How does a binder hold on to a surface where oily and charged side chains lie side by side? Leucines and valines favor being covered, lysines and aspartates are costly to pull out of water, and strand backbones need hydrogen-bond partners. That is the problem posed by this site, made mainly of strands and helix, on a TumE family toxin-antitoxin protein from Thiothrix lacustris.

The target sequence is: MAYNTMMKAKKLLDSKHAFDDGAIQQLVIWDLPKPVFGSQHHYKYSLYYGKNGERIVGYDNERGKGDHKHIHGQEYPYTFSGLDVLVRDFLDDVKRVKHER

The starting binder, a nanobody, is: QVQLVEYGGGSVQAGGYLRLSCVASGSPSNIFIMGWYRQAPGKERELVASILINGEAYYADSVKGRFTISRDNAKNTVYLQMNSLKPEDTAVYYCAAFVSSPSGNPYWGQGTQVTVSS

The two are predicted to dock like this:
Amino acid sequence: MAYNTMMKAKKLLDSKHAFDDGAIQQLVIWDLPKPVFGSQHHYKYSLYYGKNGERIVGYDNERGKGDHKHIHGQEYPYTFSGLDVLVRDFLDDVKRVKHER
Amino acid sequence: QVQLVEYGGGSVQAGGYLRLSCVASGSPSNIFIMGWYRQAPGKERELVASILINGEAYYADSVKGRFTISRDNAKNTVYLQMNSLKPEDTAVYYCAAFVSSPSGNPYWGQGTQVTVSS
Repeated sequence: MAYNTMMKAKKLLDSKHAFDDGAIQQLVIWDLPKPVFGSQHHYKYSLYYGKNGERIVGYDNERGKGDHKHIHGQEYPYTFSGLDVLVRDFLDDVKRVKHER
Repeated sequence: QVQLVEYGGGSVQAGGYLRLSCVASGSPSNIFIMGWYRQAPGKERELVASILINGEAYYADSVKGRFTISRDNAKNTVYLQMNSLKPEDTAVYYCAAFVSSPSGNPYWGQGTQVTVSS
């Protein structure tokens, strides 16, 4: 088909930052040709903040689980309301967990 | 409704430089992600660089070390400084802004042509 290249997954964001305290923040977002299983939208994402290999804040819709988030190892459902809101919610949670200590 | 306008495209010789800018208008103050993408003829549109509202940036491997993305949040403007340009950088360059929407679709500019001659 003439449109195969237009139907492939397209990376929209791939950001990684290492903080002075050894924490890592990574945001990866893909635009998919089909909705992600369990989600009502076409984005696949994995937003991560962690330290020493331990995820402290995570937002993802991978592995067929739909949109969900992780805070200190606990999993919660998440309502997707757009990429801007997704990134905002993630960064707000990261800011919150950074201030807990 | 966000509208994006790119500036700064043109033709240069290999090894040259260009600076692109993209001004977002009609935008609320909360554009958390802006980026530059490019599309060469017959190829997919690909991410070149992206930048978060907090200034963190990502670069495709093919441009790392040569291109620099930056933003001015007060002006809702994103910039791409392109140094050491190569013929393989020839493409239409598009600005993108990601705003709140249930569909999550970004806003795209109309594109600006960058042509790098040997």

Residues are numbered sequentially along each chain, not by an antibody scheme. All structures here are computer models, and every outcome is a prediction from scoring them, not a measurement. The starting design, our first lead, has no reliable placement on the target.

What happens if the binder's glutamate 56, in CDR2, is changed to glycine, and glycine 104, in CDR3, to alanine?

Result: The variant is inferior by the score. Neither it nor the starting design settles into a dependable position, so contacts cannot explain the difference. The start remains the current lead.

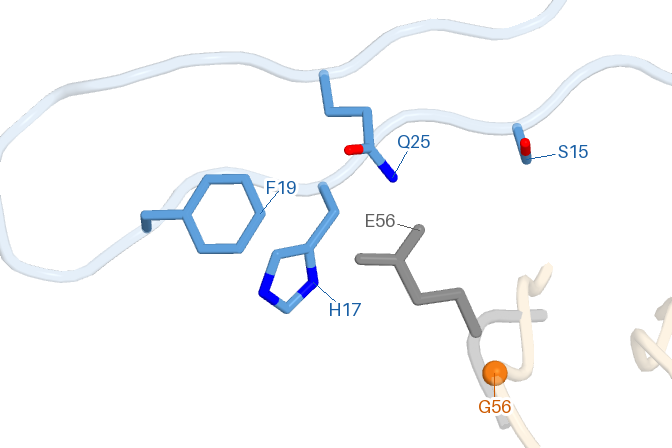
Glutamate 56 to glycine near the target's His17 and Phe19, with the old side chain gray, the new one orange and target residues blue. Only one of the repeated predictions is pictured each time, with dashes for its possible hydrogen bonds; the description keeps to bonds found in a majority of the models.

How does the binder fare with phenylalanine 98 to valine, in CDR3?

Result: The modelled interface improves, and this becomes the current lead. With Phe98 the placement was uncertain; now Val98 rests against the target's Leu12. A smaller side chain that is still nonpolar may let the two surfaces approach more closely.

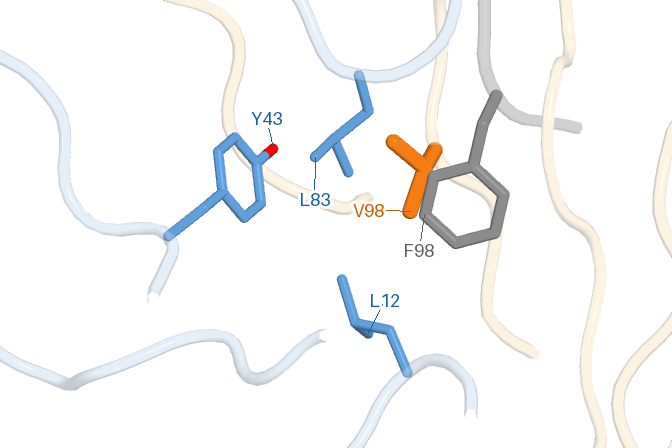
Phenylalanine 98 to valine, with the target's Leu12, Tyr43 and Leu83.

What about phenylalanine 32 to glycine in CDR1, together with leucine 52 to valine in CDR2?

Result: The pair is predicted to be strongly deleterious. Phe32 lay on the target's helix at Leu83, Asp84 and Val87, while Leu52 touched the target's Leu13. With both trimmed, the binder has no convincing placement. Lost nonpolar contact is a likely cause, though the two changes cannot be separated.

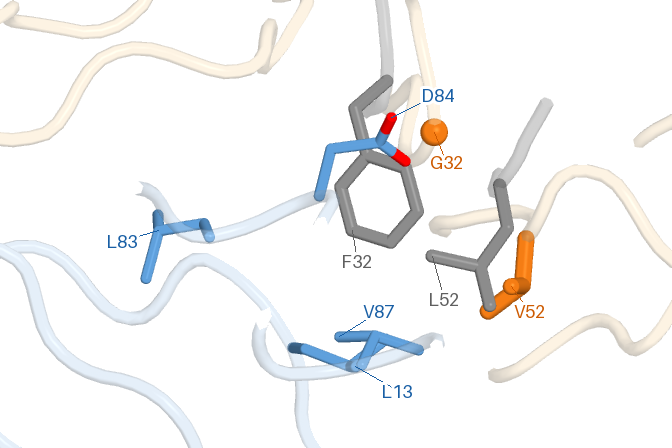
Phenylalanine 32 to glycine and leucine 52 to valine, with the target's Leu13, Leu83, Asp84 and Val87.

Next, what does tyrosine 58 to aspartate do in CDR2?

Result: The modelled interface deteriorates. Tyr58 covered the target's Leu13 and Ser15, and with Asp58 the placement again becomes unreliable. A negative charge may be unwelcome beside that leucine and the target's Asp14.

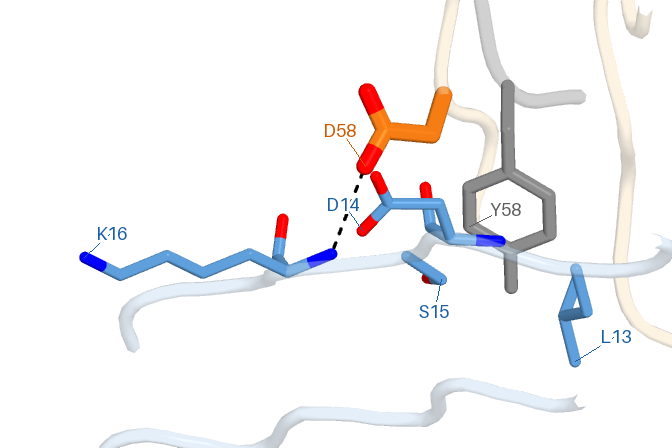
Tyrosine 58 to aspartate, with the target's Leu13 through Lys16.

Suppose glutamate 56 goes to isoleucine and tyrosine 58 to serine, both in CDR2. What follows?

Result: This variant is far superior by the score and takes over as the current lead. Glu56 had no lasting contact, whereas Ile56 nestles against the target's His17 and Phe19. Ser58 gives up the tyrosine's contact with the target's Leu13, but hydrogen-bonds to Ser15 and the backbone of Lys16. The binder also moves, bringing its Phe32 onto the target's Arg88 and its Ile33 onto Leu13 and Val87. A nonpolar group against rings and a small hydroxyl against a strand both make chemical sense, and neither can take sole credit.

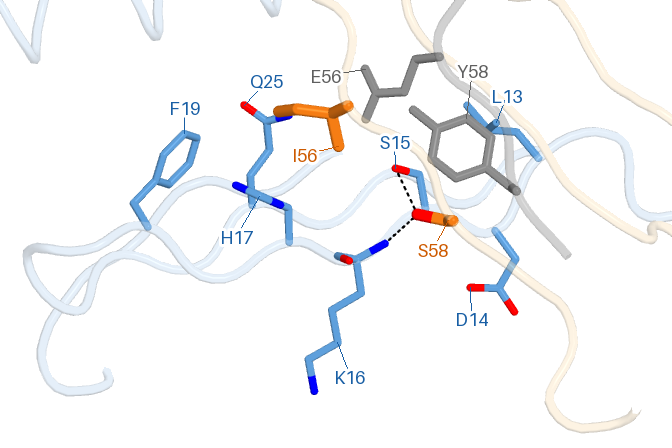
Tyrosine 58 to serine and glutamate 56 to isoleucine, with the target's Ser15, Lys16, His17 and Phe19.

What is the effect of glycine 104 to serine, in CDR3?

Result: It is predicted to be neutral, so the lead stands. Gly104 made a backbone-to-backbone hydrogen bond with the target's Leu83. The binder shifts, and the backbone of Ser104 bonds to the target's His42 and Tyr43 instead, apparently an even trade.

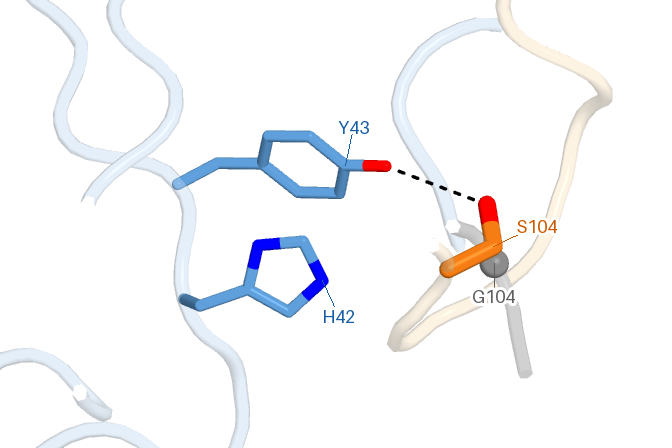
Glycine 104 to serine near the target's His42 and Tyr43, with the old binder laid onto the new pose.

How does isoleucine 56 to phenylalanine compare with the current lead?

Result: The modelled interface deteriorates sharply. Ile56 sat against the target's His17 and Phe19, but Phe56 meets Leu91 on the helix as the binder moves. Both side chains are hydrophobic, so shape is the likelier issue: a broad ring may not fit where the compact isoleucine does.

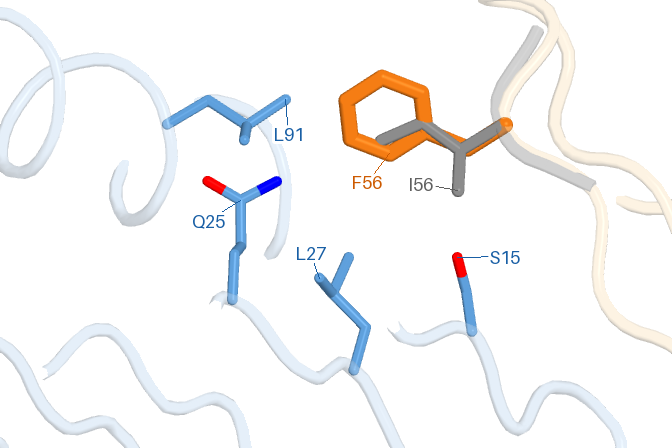
Isoleucine 56 to phenylalanine near the target's Leu27 and Leu91, with the old binder laid onto the new pose.

And what of isoleucine 56 to tyrosine?

Result: This variant is also far inferior by the score. Tyr56 likewise leaves the target's His17 and Phe19 for Leu91, with a similar displacement of the binder. Adding a hydroxyl offers no rescue, which points to the ring as the shared difficulty.

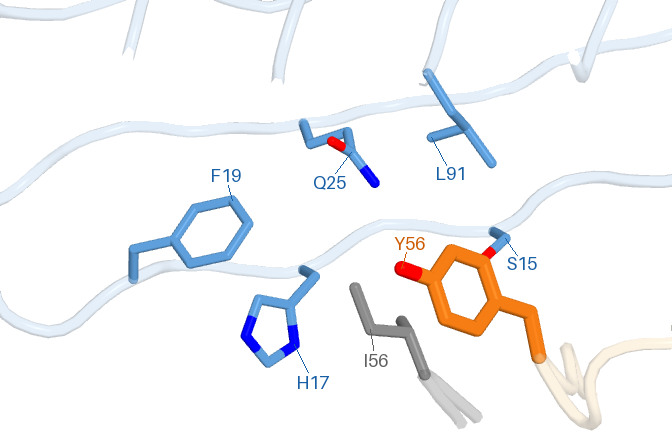
Isoleucine 56 to tyrosine, with the target's His17, Phe19 and Leu91.

What comes of pairing phenylalanine 32 to asparagine, in CDR1, with glycine 104 to leucine, in CDR3?

Result: The combination is predicted to be highly deleterious. Phe32 spanned the target's Asp84, Val87 and Arg88, whereas Asn32 keeps only Asp84, hydrogen-bonding to its backbone. In the shifted complex, Leu104 bonds through its backbone to the target's Tyr43 in place of Leu83. A small amide is probably a poor substitute for a ring lying across a helix, but the bulk of Leu104 could contribute too.

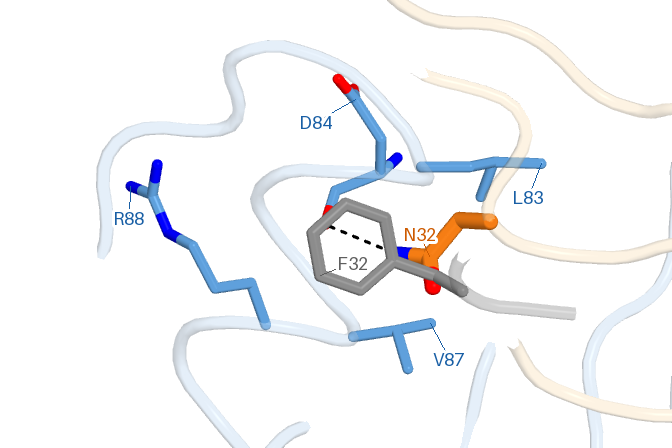
Phenylalanine 32 to asparagine, with the target's Leu83, Asp84, Val87 and Arg88.

What does the model make of isoleucine 33 to leucine, in CDR1?

Result: The variant is about level by the score, and the lead is retained. Ile33 touched the target's Leu13 and Val87; after a shift, Leu33 touches the target's Leu12. One aliphatic contact seems able to stand in for another here, and movement of the binder is not always costly.

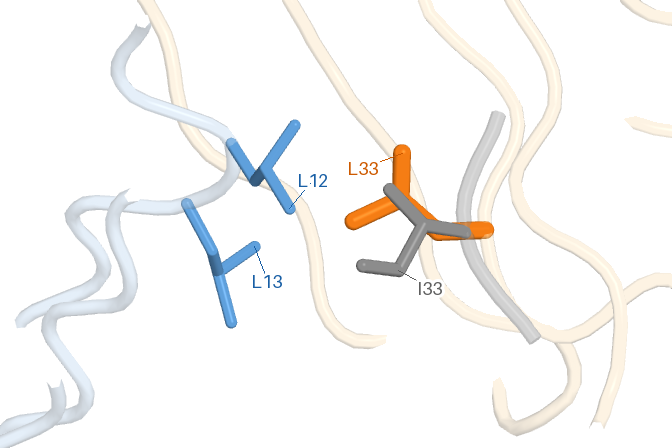
Isoleucine 33 to leucine near the target's Leu12 and Leu13, with the old binder laid onto the new pose.

How does the interface respond to leucine 52 to phenylalanine, in CDR2?

Result: A large deterioration is predicted. Leu52 fitted against the target's Leu13 and Leu27, on the strands. Phe52 loses both and contacts the target's Val87 as the binder repositions. The ring may be too large or too flat to mesh with those leucines.

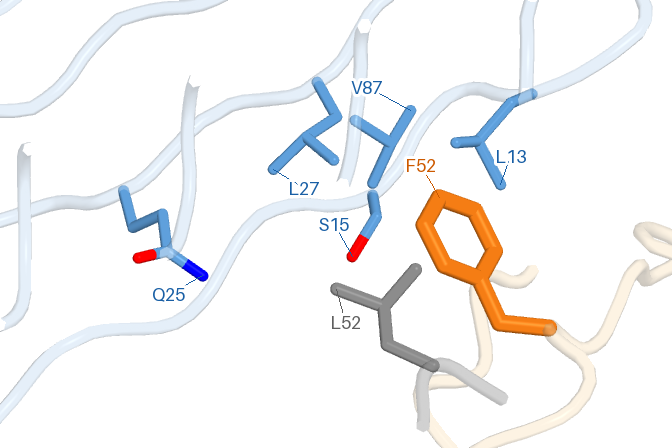
Leucine 52 to phenylalanine, with the target's Leu13, Leu27 and Val87.

What if isoleucine 56 is changed to leucine, along with proline 106 to aspartate in CDR3?

Result: The variant is inferior by the score. The binder shifts, and Leu56 contacts the target's Leu13 and Leu27 instead of His17 and Phe19. Pro106 had leaned on the target's Leu83; Asp106 forms a salt bridge with the target's Lys10 but also sits near its like-charged Asp31. Repulsion may offset that attraction, although either change could account for the loss.

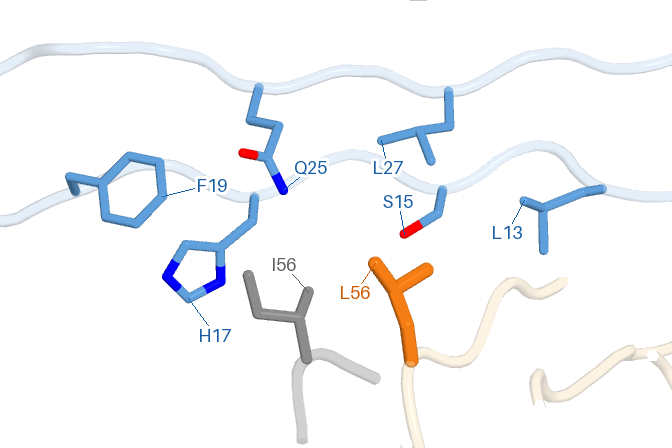
Isoleucine 56 to leucine, with the target's Leu13, His17, Phe19 and Leu27.

How do isoleucine 56 to tyrosine and glycine 104 to serine behave together?

Result: The modelled interface deteriorates greatly. Tyr56 again trades the target's His17 and Phe19 for Leu91, while the backbone of Ser104 bonds to the target's Tyr43 in place of Leu83. Since the serine alone was neutral and the tyrosine alone was very costly, the tyrosine is the probable cause.

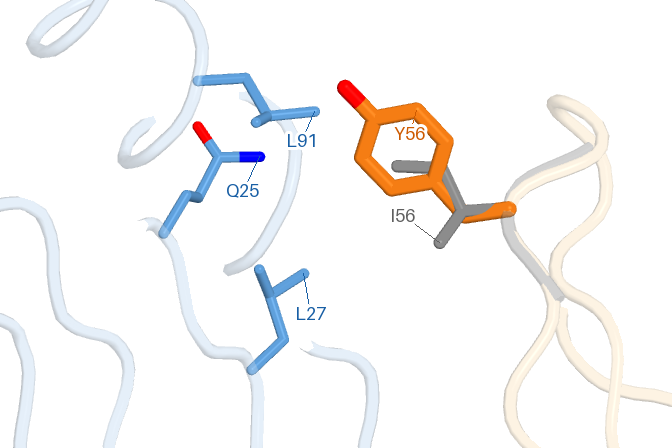
Isoleucine 56 to tyrosine near the target's Gln25, Leu27 and Leu91, with the old binder laid onto the new pose.

What happens with alanine 57 to threonine, in CDR2?

Result: The change is predicted to be beneficial and is carried forward in the current lead. Neither residue makes a persistent contact with the target, so any effect is presumably indirect. The binder's Ser58 now hydrogen-bonds to the backbone of the target's Asp14 instead of Ser15 and Lys16. In CDR3, Gly104 loses its bond to the target's Leu83, the backbone of Asn105 gains one to Tyr43, and Pro106 reaches the target's Leu12. Threonine favors extended backbones and may steady this stretch of CDR2, but the contacts do not establish that.

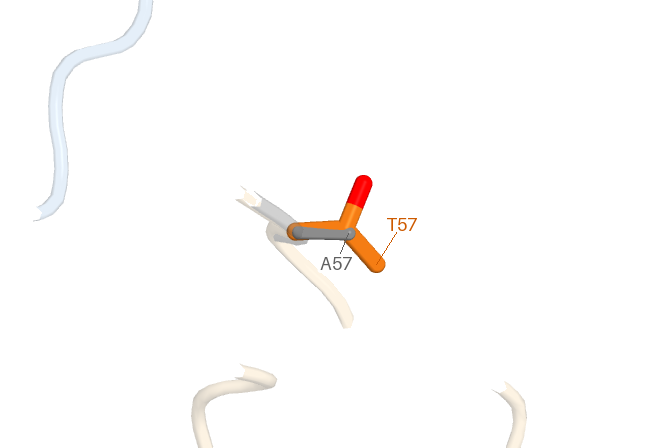
Alanine 57 to threonine, with no target residue close enough to be drawn.

Where does proline 106 to isoleucine, in CDR3, leave the design?

Result: It ends up inferior by the score. Pro106 lay against the target's Leu12 and Tyr43. Ile106 keeps only Leu12, and the backbone bond from the binder's Asn105 to Tyr43 disappears. Proline's rigid ring may hold the loop in a shape that suits this spot.

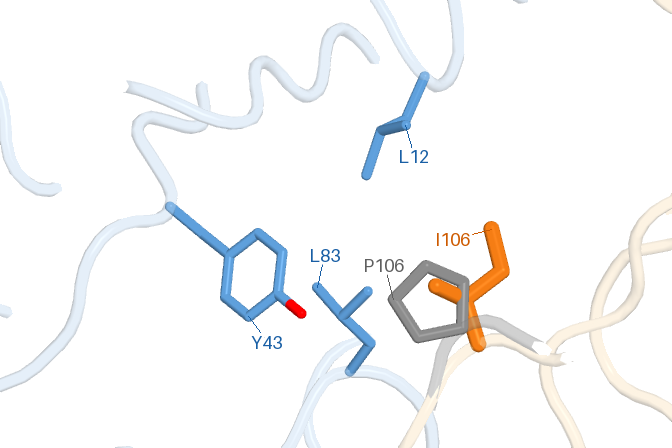
Proline 106 to isoleucine, with the target's Leu12, Tyr43 and Leu83.

What is the outcome of serine 101 to lysine, also in CDR3?

Result: The change is predicted to be deleterious. The backbone of Ser101 hydrogen-bonded to the target's Asp84. Lysine might be expected to pair with that acid, yet Lys101 finds no regular partner and the binder shifts. The longer side chain may disturb the loop geometry that the bond requires.

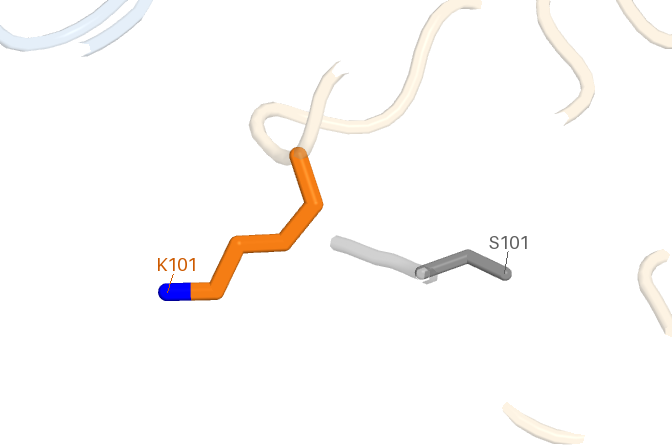
Serine 101 to lysine, with the old binder laid onto the new pose and no target residue close enough to be drawn.

The best design overall combines phenylalanine 98 to valine, glutamate 56 to isoleucine, tyrosine 58 to serine and alanine 57 to threonine. It is far superior to the start by the score, and its interface is predicted with confidence.

Its sequence is: QVQLVEYGGGSVQAGGYLRLSCVASGSPSNIFIMGWYRQAPGKERELVASILINGITSYADSVKGRFTISRDNAKNTVYLQMNSLKPEDTAVYYCAAVVSSPSGNPYWGQGTQVTVSS

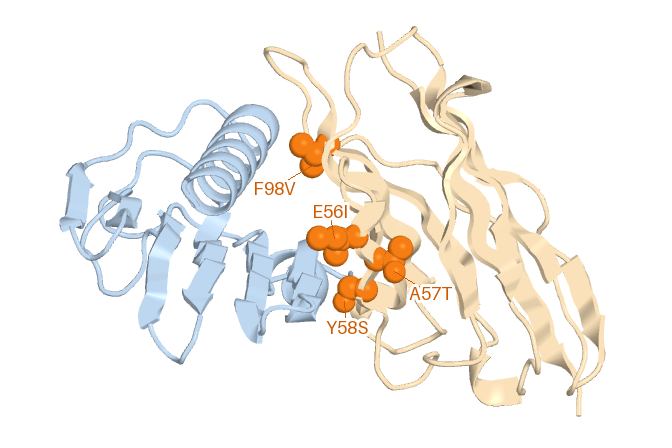
The final complex, with the target pale blue, the binder pale orange and side chains that differ from the start as orange spheres.

What, then, does this target want? On its strands, the predictions favor aliphatic side chains of modest size: the binder's Ile56 against His17 and Phe19, and its Leu52 against Leu13 and Leu27. On the helix, they favor the binder's aromatic Phe32 across Asp84, Val87 and Arg88, with its compact Val98 against Leu83 and Asp84. Binder position 33 accepts isoleucine or leucine, and Pro106 suits the target's Leu12 and Tyr43.

The favored polar contacts mostly involve backbone. The binder's small Ser58, with Thr57 beside it, bonds to the main chain at the target's Asp14, while the backbones of Ser101 and Asn105 reach the target's Asp84 and Tyr43. The unchanged framework helps too, placing Tyr37 on the target's Leu12, Leu47 on Leu13 and Asp14, and Glu44 in a salt bridge with Lys8.

The predictions argue against aromatic rings at binder positions 52 and 56, aspartate at 58, lysine at 101 and replacing Pro106. Shrinking Phe32 also looks risky, though it was tried only alongside other changes. Overall, the models favor nonpolar side chains of matching shape, supported by backbone hydrogen bonds, over added bulk or charge.